Side-chain swaps in a minibinder for biotin carboxyl carrier protein

The target is the acetyl-CoA carboxylase biotin carboxyl carrier protein from Burkholderiaceae.

Target sequence: MIALEEIKHLIDLVTQHRVSALDVTKGDLRIRIETAPTAVRTAGAAAVEPAAHADFERSDSATPAPATDAAAGSGVASEQLVVRAPADGIVHLAPTPGAPPFVRVGQTVQADDIVCVIEVMKMFHPVPATVGGTIRTIRVEDGQSIGYDEVLFVLS

Starting binder: SPYLMIFRIVIPLDEEFEDYYEVFLKGGLFGVREDYKKGKSYAYLFHYEIRDKKGNLLASKYVLVEAKSLVELTRKLIEIMKRKVREEYRRRQ

Structure prediction before any mutation:
């Protein structure tokens, strides 16, 4: 069950973030919100065709901040990008049996991508890659017991 | 499952909303964290796919989000997915 106030907040989110459509499904609940961003307000059709002066200026001065950091190989032969275990525990390479694994060999990841989960005392801790790169080797098997600082993944 | 949640978020790539990527997320409650000072917080794990308007798969990854409500969860998912979409768009320019 969802309150009317929550629906109003979801509509506000769609508008505020300039999302074209949002569908949410949770159990029997389905919420669908769509916008019509191309509508031009016609302020008086006093025989004036809305001049589509829609030479929308691109947002100019878009700051060039390309994160050009596909850091493909800082230090290829002598430096090794790795993901190490942040704690002792049991590593899980997928969230449940049968689900897609968090990562596969050959997959490119960003620093905030989840590469595995470590189970510590029945608590589950997601492990981010912490660096960008391509998964070259997965050094562990699903369900393997691992120690603190043990290498889990090798990236390039 | 009563914990399954599905989101579809359509994120425009231009000001005219003529080009867009679609994000599909499937997942749900992954864990509960209780802090005596801050109360309960729920961790949600989603598998997400980013597709262009022709339906081509551009990304398939996971995201973990902590939230106390559906509204907060939705806000965070929108914010995260807008960033991920922008990253995918940039890679292809």
């Amino acid at each position: 069950m969802i309150a009317l106030e929550e629906i109003k907040h979801l509509i506000d989110l769609v508008t505020q973030h300039r999302v074209s459509a949002l569908d949410v499904t949770k159990g029997d609940l389905r919420i669908r919100i769509e916008t019509a961003p191309t509508a031009v307000r016609t302020a008086g059709a006093a025989a004036v065709e809305p001049a589509a002066h829609a030479d929308f200026e691109r947002s100019d001065s878009a700051t060039p901040a390309p994160a050009t950091d596909a850091a493909a190989g800082s230090g290829v032969a002598s430096e090794q990008l790795v993901v190490r275990a942040p704690a002792d525990g049991i590593v899980h390479l997928a969230p449940t049996p049968g689900a897609p694994p968090f990562v596969r060999v050959g997959q490119t990841v960003q620093a905030d991508d989840i590469v595995c989960v470590i189970e510590v005392m029945k608590m589950f801790h997601p492990v981010p890659a912490t660096v960008g790169g391509t998964i070259r080797t997965i050094r562990v098997e699903d369900g393997q017991s691992i120690g603190y600082d043990e290498v889990l993944f090798v990236l390039s | 499952s009563p914990y399954l949640m599905i989101f579809r978020i359509v994120i425009p790539l231009d000001e005219e909303f003529e080009d867009y990527y679609e994000v599909f997320l499937k997942g749900g409650l992954f864990g509960v964290r209780e802090d005596y000072k801050k109360g309960k917080s729920y961790a949600y794990l989603f598998h997400y796919e980013i597709r262009d308007k022709k339906g081509n798969l551009l990304a398939s990854k996971y995201v973990l989000v902590e939230a106390k409500s559906l509204v907060e969860l939705t806000r965070k998912l929108i914010e995260i997915m807008k960033r991920k979409v922008r990253e995918e768009y940039r890679r292809r320019q």

Every structure and change in binding described here is predicted, not measured.

1. Q: Would swapping the binder's Ile6 to Glu, Lys61 to Leu and Glu87 to Arg hurt how it sticks to the target? A: No, it's predicted to have no real effect. Leu61 gives up lysine's salt bridge to target Asp113 but rests against that residue and Gln107. Arg87 gains contact with target Gln110, and Glu6 keeps the backbone hydrogen bond to target Thr25. The binder shifts and loses its salt bridges to target Asp112, so gains and losses may cancel. The starting binder remains the working design.

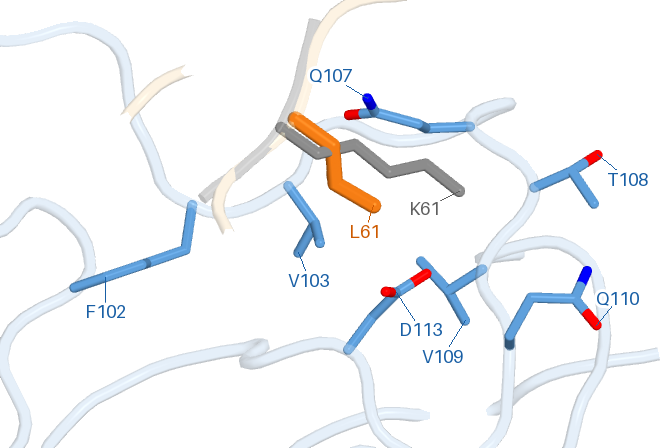
Lys61 to Leu near target Gln107 and Asp113, with the old side chain gray, the new one orange and target residues blue. Dashes in these pictures mark polar contacts in a single prediction; only those that persist from model to model count as bonds in the text.

2. Q: Is predicted binding lower or higher after Leu4 to His, Lys61 to Phe and Leu70 to Arg? A: Lower. Phe61 trades the salt bridge to target Asp113 for contact with Gln107 and Val109. Arg70 pairs with target Glu6 but also sits near target Lys26, which may repel it. His4, like the leucine, only grazes the target. The binder also shifts, losing hydrophobic contacts with target Phe124 and Leu10.

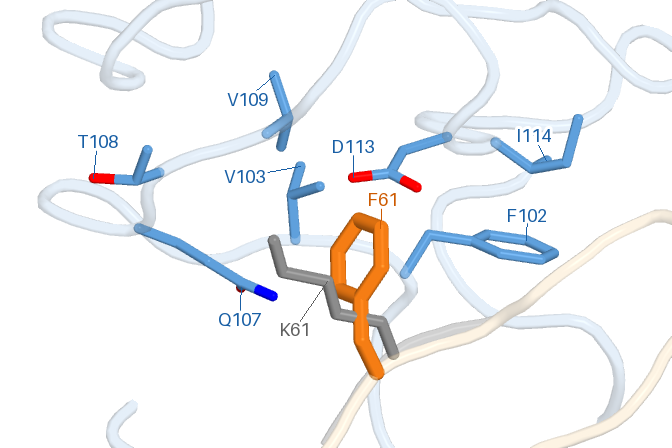
Lys61 to Phe beside target Gln107, Val109 and Asp113.

3. Q: Does the mutant with Glu15 to Gln, Phe17 to Pro and Leu70 to Ile improve binding? A: No, modelled binding is neither better nor worse. Binder loop positions 15 and 17 let go of the target, including the phenylalanine's contacts with Arg18 and Ser20, while Ile70 stays peripheral. This suggests that the loop contributes little.

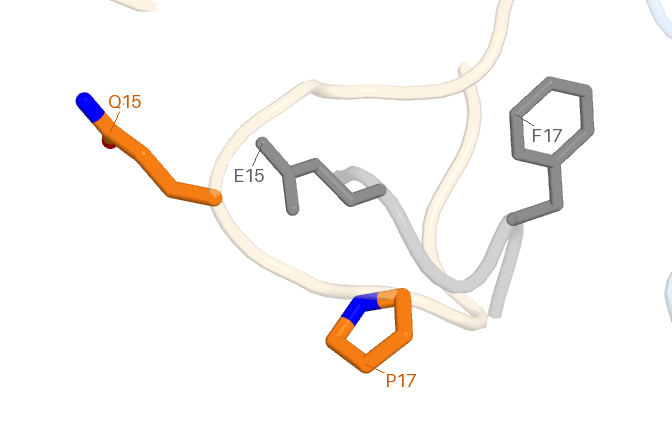
Phe17 to Pro and Glu15 to Gln, with the old binder overlaid on the new pose and no target residue near enough to draw.

4. Q: Is the version with Val10 to Ile and Phe17 to Glu a better binder than the working design? A: No, they're predicted to be on par. Ile10 keeps the backbone hydrogen bonds to target Ser20 and Ala21 and now also leans on Ser20, which Glu17 only brushes. Bonds between backbones can survive a side-chain change, and isoleucine, like valine, suits a strand.

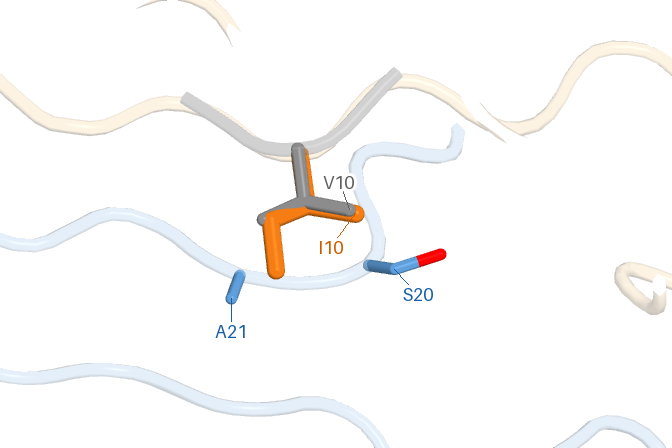
Val10 to Ile beside target Ser20 and Ala21.

5. Q: Does combining Leu4 to Ile with Lys61 to Leu raise, lower or preserve binding? A: It raises predicted binding greatly, and this mutant becomes the working design. Leu61 loses lysine's bonds to target Thr108 and Asp113 and nestles against Gln107, Val109 and Asp113. As the binder shifts, its Tyr48 forms a hydrogen bond to target Asp113 and its Phe30 reaches target Pro126. Ile4 hardly meets the target, which makes Leu61 the tempting explanation, but that swap brought no net gain with different partners in the first mutant.

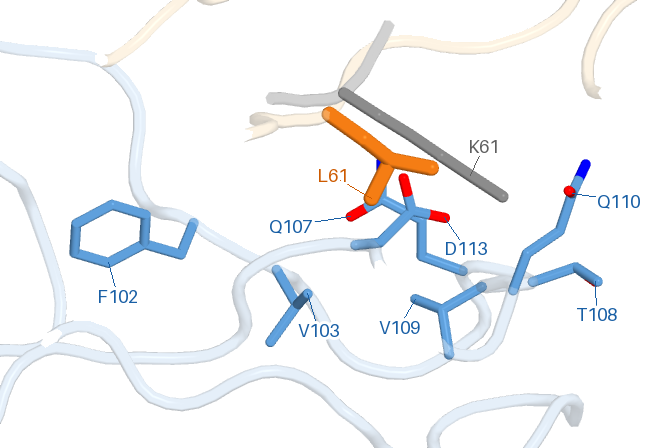
Lys61 to Leu among target Gln107, Thr108, Val109 and Asp113.

6. Q: Would Ile6 to Glu, Thr74 to Val and Ile80 to Lys hurt binding? A: Yes, they're predicted to hurt. Lys80 adds a salt bridge to target Asp112, while the binder's Glu6 and Val74 keep their predecessors' contacts. However, the binder moves, breaking hydrogen bonds from its Tyr48 to target Asp113 and from its Tyr62 backbone to target Ile114. Those losses may outweigh the new charge pair.

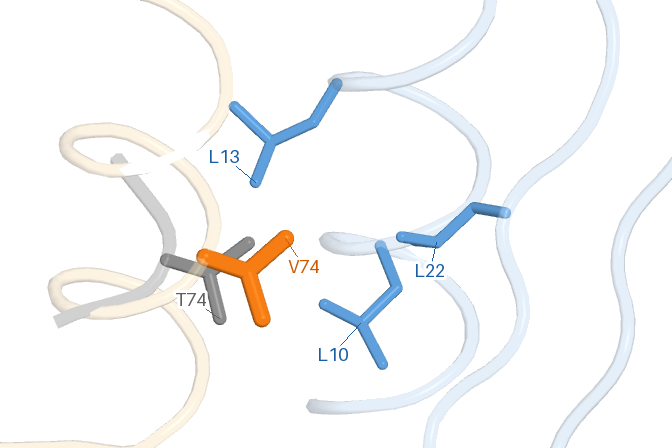
Thr74 to Val beside target Leu10, Leu13 and Leu22.

7. Q: Is binding expected to be lower or higher after Tyr3 to Glu and Ile6 to Glu? A: Lower. Glu3 still lies against target Lys26 and adds Gly27, and Glu6 holds its backbone bond to target Thr25. The cost may lie farther away, since the binder shifts and its Tyr48 and Tyr62 again lose their hydrogen bonds to target Asp113 and Ile114.

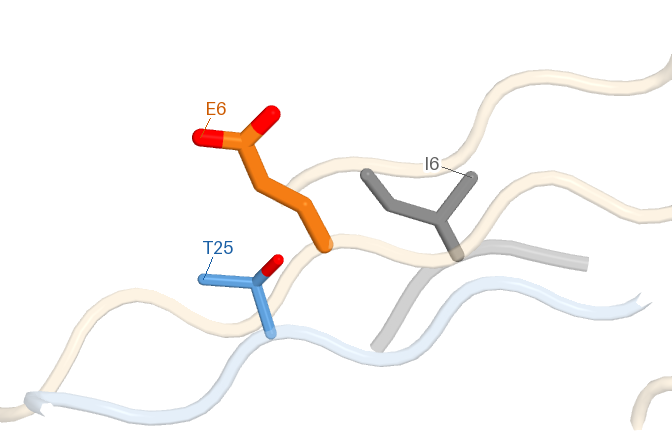
Ile6 to Glu next to target Thr25.

8. Q: Do Tyr3 to Glu, Ile6 to Glu and Ile80 to Lys together represent an improvement? A: No, a predicted regression. Glu3 gains a hydrogen bond to the backbone of target Gly27, and Lys80 pairs with target Asp112. Yet in the shifted pose, binder Tyr48 loses its bond to target Asp113 and binder Phe30 leaves target Phe124. The added polar contacts apparently fail to compensate.

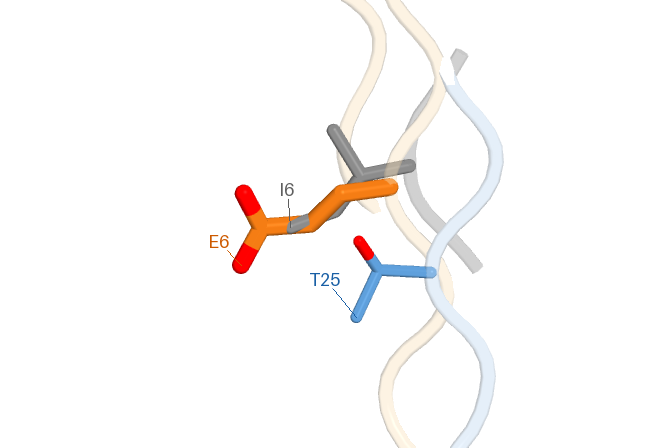
Ile6 to Glu, shown with target Thr25.

9. Q: Does the mutant with Thr74 to Val and Glu87 to Arg bind better than the working design? A: No, it's computed to be a poorer binder. Val74 touches target Leu10, Leu13 and Leu22 just as threonine does, and Arg87 stays against target Gln110. Valine looks a natural match for those leucines, and although the pose moves, the contacts don't explain the decline.

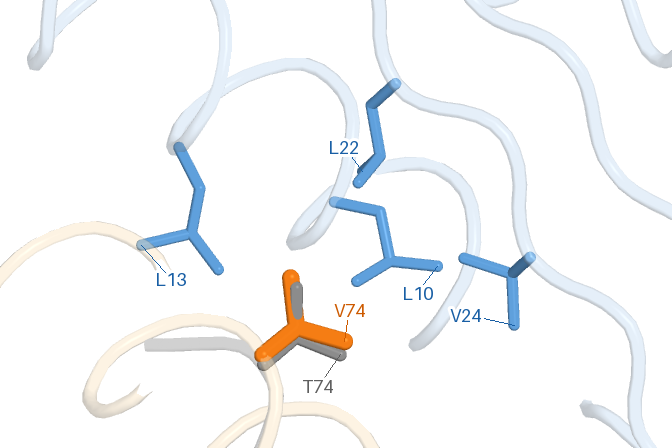
Thr74 to Val among target Leu10, Leu13, Leu22 and Val24.

10. Q: Do Leu45 to Trp and Arg75 to Thr raise, lower or preserve binding? A: They lower predicted binding sharply. Trp45 keeps leucine's contact with target Phe102 and adds Pro95 and Val117, while Thr75 still meets target Leu13. The binder shifts, and its Val71 leaves target Leu10. The bulky ring may push the binder out of place, though the loss of the long arginine could also matter.

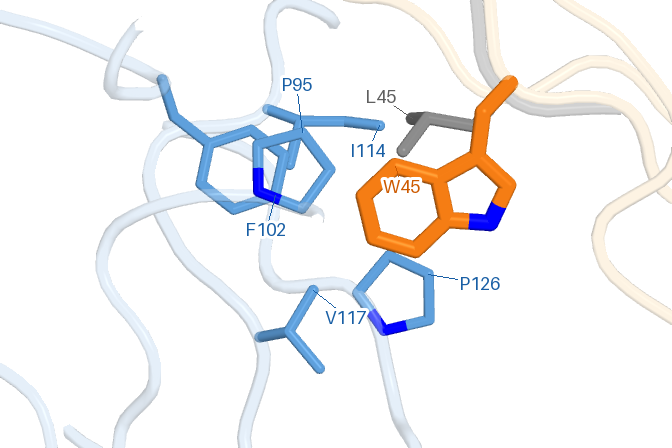
Leu45 to Trp near target Pro95, Phe102 and Val117.

11. Q: Would Val10 to Tyr and Lys84 to Leu weaken the binder's hold? A: Yes, they're predicted to hurt a great deal. Uncharged Leu84 loses lysine's salt bridges to target Asp112 and Asp113 and finds no lasting contact. Tyr10 keeps the strand pairing and reaches target Val40, but the pose changes and binder Arg8 loses its salt bridge to target Asp23. Losing charge pairs at both sites is a plausible cause.

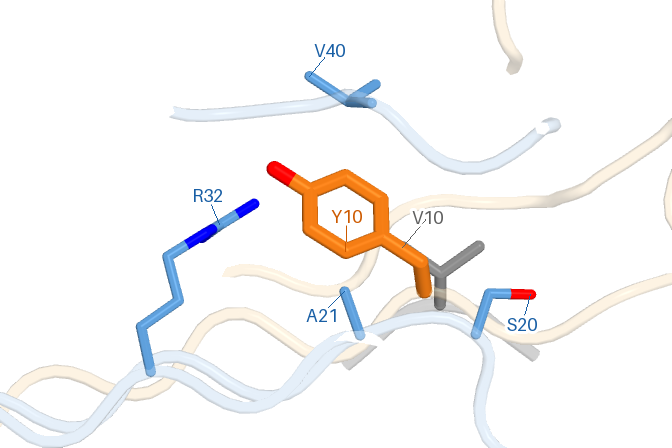
Val10 to Tyr with target Ser20, Ala21, Arg32 and Val40.

12. Q: Is modelled binding lower or higher after Ile6 to Glu, Ser60 to Asp and Val63 to Ile? A: Higher, and all three swaps join the working design. Asp60 keeps serine's backbone hydrogen bond to target Gln107, adds a side-chain bond to it, and forms a salt bridge with target Arg104. The binder's Glu6 and Ile63 leave their contacts unchanged. Placing a negative charge by the arginine seems the likeliest reason, although no mutant tests it alone.

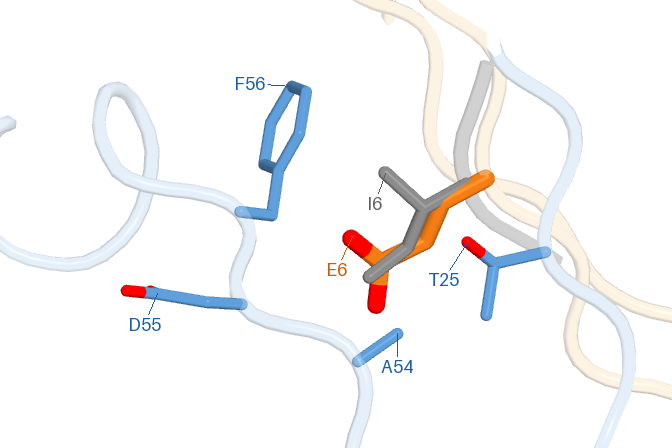
Ile6 to Glu near target Thr25, Ala54, Asp55 and Phe56.

13. Q: Is the mutant with Leu61 to Asn, Tyr62 to Ile and Ile78 to Asn an improvement? A: No, a large predicted regression. The binder can't be placed reliably, so only the old contacts offer clues. Tyr62 lies against target Pro95, Pro100 and Phe102, Leu61 against target Val109 and its neighbours, and Ile78 against target His17 and Val19. Removing the ring and making the other two polar probably strips away important hydrophobic packing.

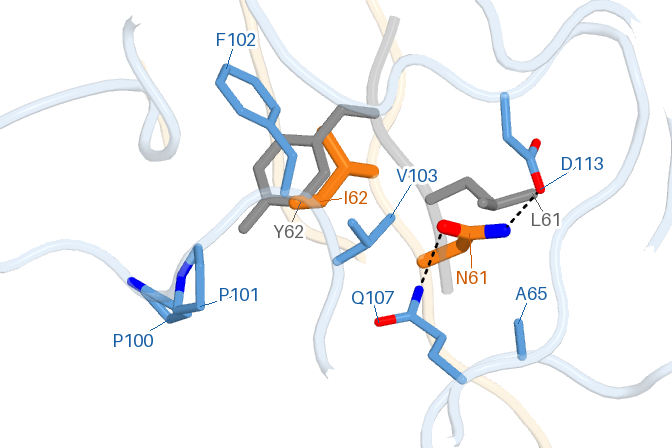
Tyr62 to Ile and Leu61 to Asn with target Pro100, Phe102, Gln107 and Asp113.

14. Q: Do Phe24 to Trp, Tyr48 to Phe and Leu64 to Glu make a better binder than the working design? A: No, it's expected to be far poorer. Phe48 lacks the hydroxyl that bonds to target Asp113, and Glu64 puts a charge against target Ile114 and Pro126, nonpolar partners better suited to leucine. Either could be costly. Binder position 24 makes no lasting target contact before or after.

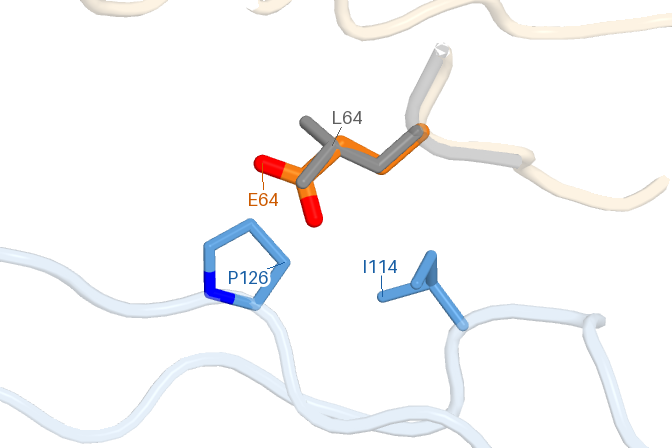
Leu64 to Glu beside target Ile114 and Pro126.

15. Q: Do Leu45 to Met, Tyr48 to Trp and Arg51 to Phe raise, lower or preserve binding? A: They lower computed binding greatly. Met45 keeps the contact with target Phe102, and Phe51 gives up only a glancing one, but Trp48 loses target Asp113 altogether. Binder Lys84 also loses its salt bridge to target Asp112. Suspicion again falls on the missing tyrosine, though it is never swapped alone.

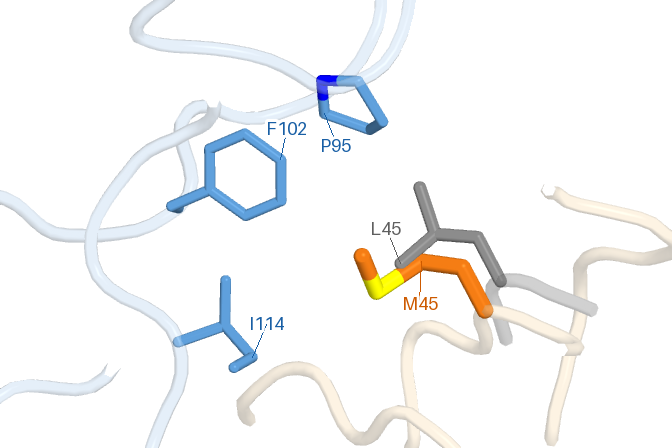
Leu45 to Met near target Pro95, Phe102 and Ile114.

16. Q: Would Arg8 to Gly and Leu64 to Glu hurt how the binder sticks? A: Yes, they're predicted to hurt. Gly8 cannot make arginine's salt bridge to target Asp23, and its backbone now pairs with target Ser20 and Ala21, suggesting that the strand has slipped. Glu64 still touches target Pro126 but loses Ile114. Both swaps may contribute.

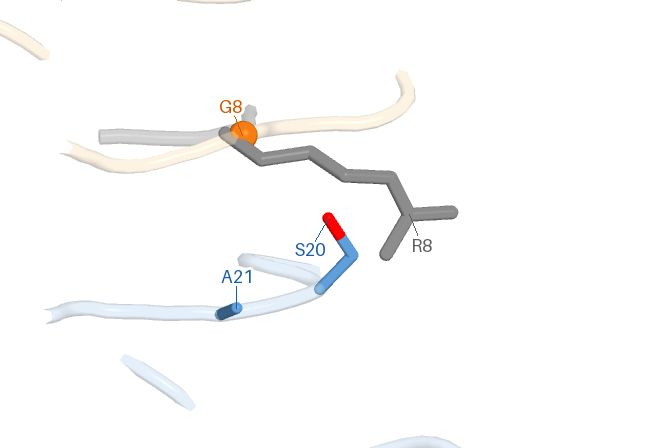
Arg8 to Gly by target Ser20 and Ala21, with the old binder overlaid on the new pose.

The best design overall is mutant 12, predicted to bind far better than the start. It carries Leu4 to Ile, Ile6 to Glu, Ser60 to Asp, Lys61 to Leu and Val63 to Ile.

Final binder: SPYIMEFRIVIPLDEEFEDYYEVFLKGGLFGVREDYKKGKSYAYLFHYEIRDKKGNLLADLYILVEAKSLVELTRKLIEIMKRKVREEYRRRQ

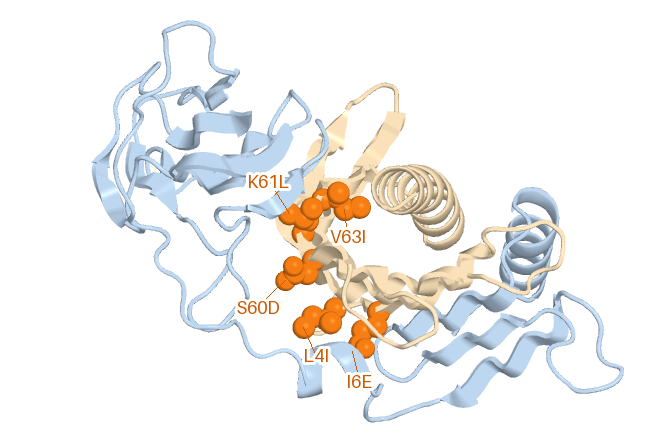
The final complex, with the target pale blue, the binder pale orange and side chains that differ from the start as orange spheres.

The predictions favor a binder whose first strand, at positions 6 to 10, pairs with the target backbone between Ser20 and Thr25, with Arg8 facing target Asp23. They favor hydrophobic side chains on the binder's sheet (Phe30, Leu45, Leu61, Tyr62 and Leu64), and a helix that lays Val71, Thr74 and Ile78 against the target patch around Leu10, Leu13 and Val19. Among polar contacts, they favor an acid at binder position 60 for target Arg104, a tyrosine at 48 for target Asp113, and a lysine at 84 for target Asp112 and Asp113. Binder loop positions 15 and 17 appear tolerant.

Because the swaps come in groups, the cautions are inferences. The predictions argue against a charge at binder position 64, tryptophan at 45 or 48, glycine at 8, valine at 74, and trading the packing at 61, 62 and 78 for smaller or more polar side chains.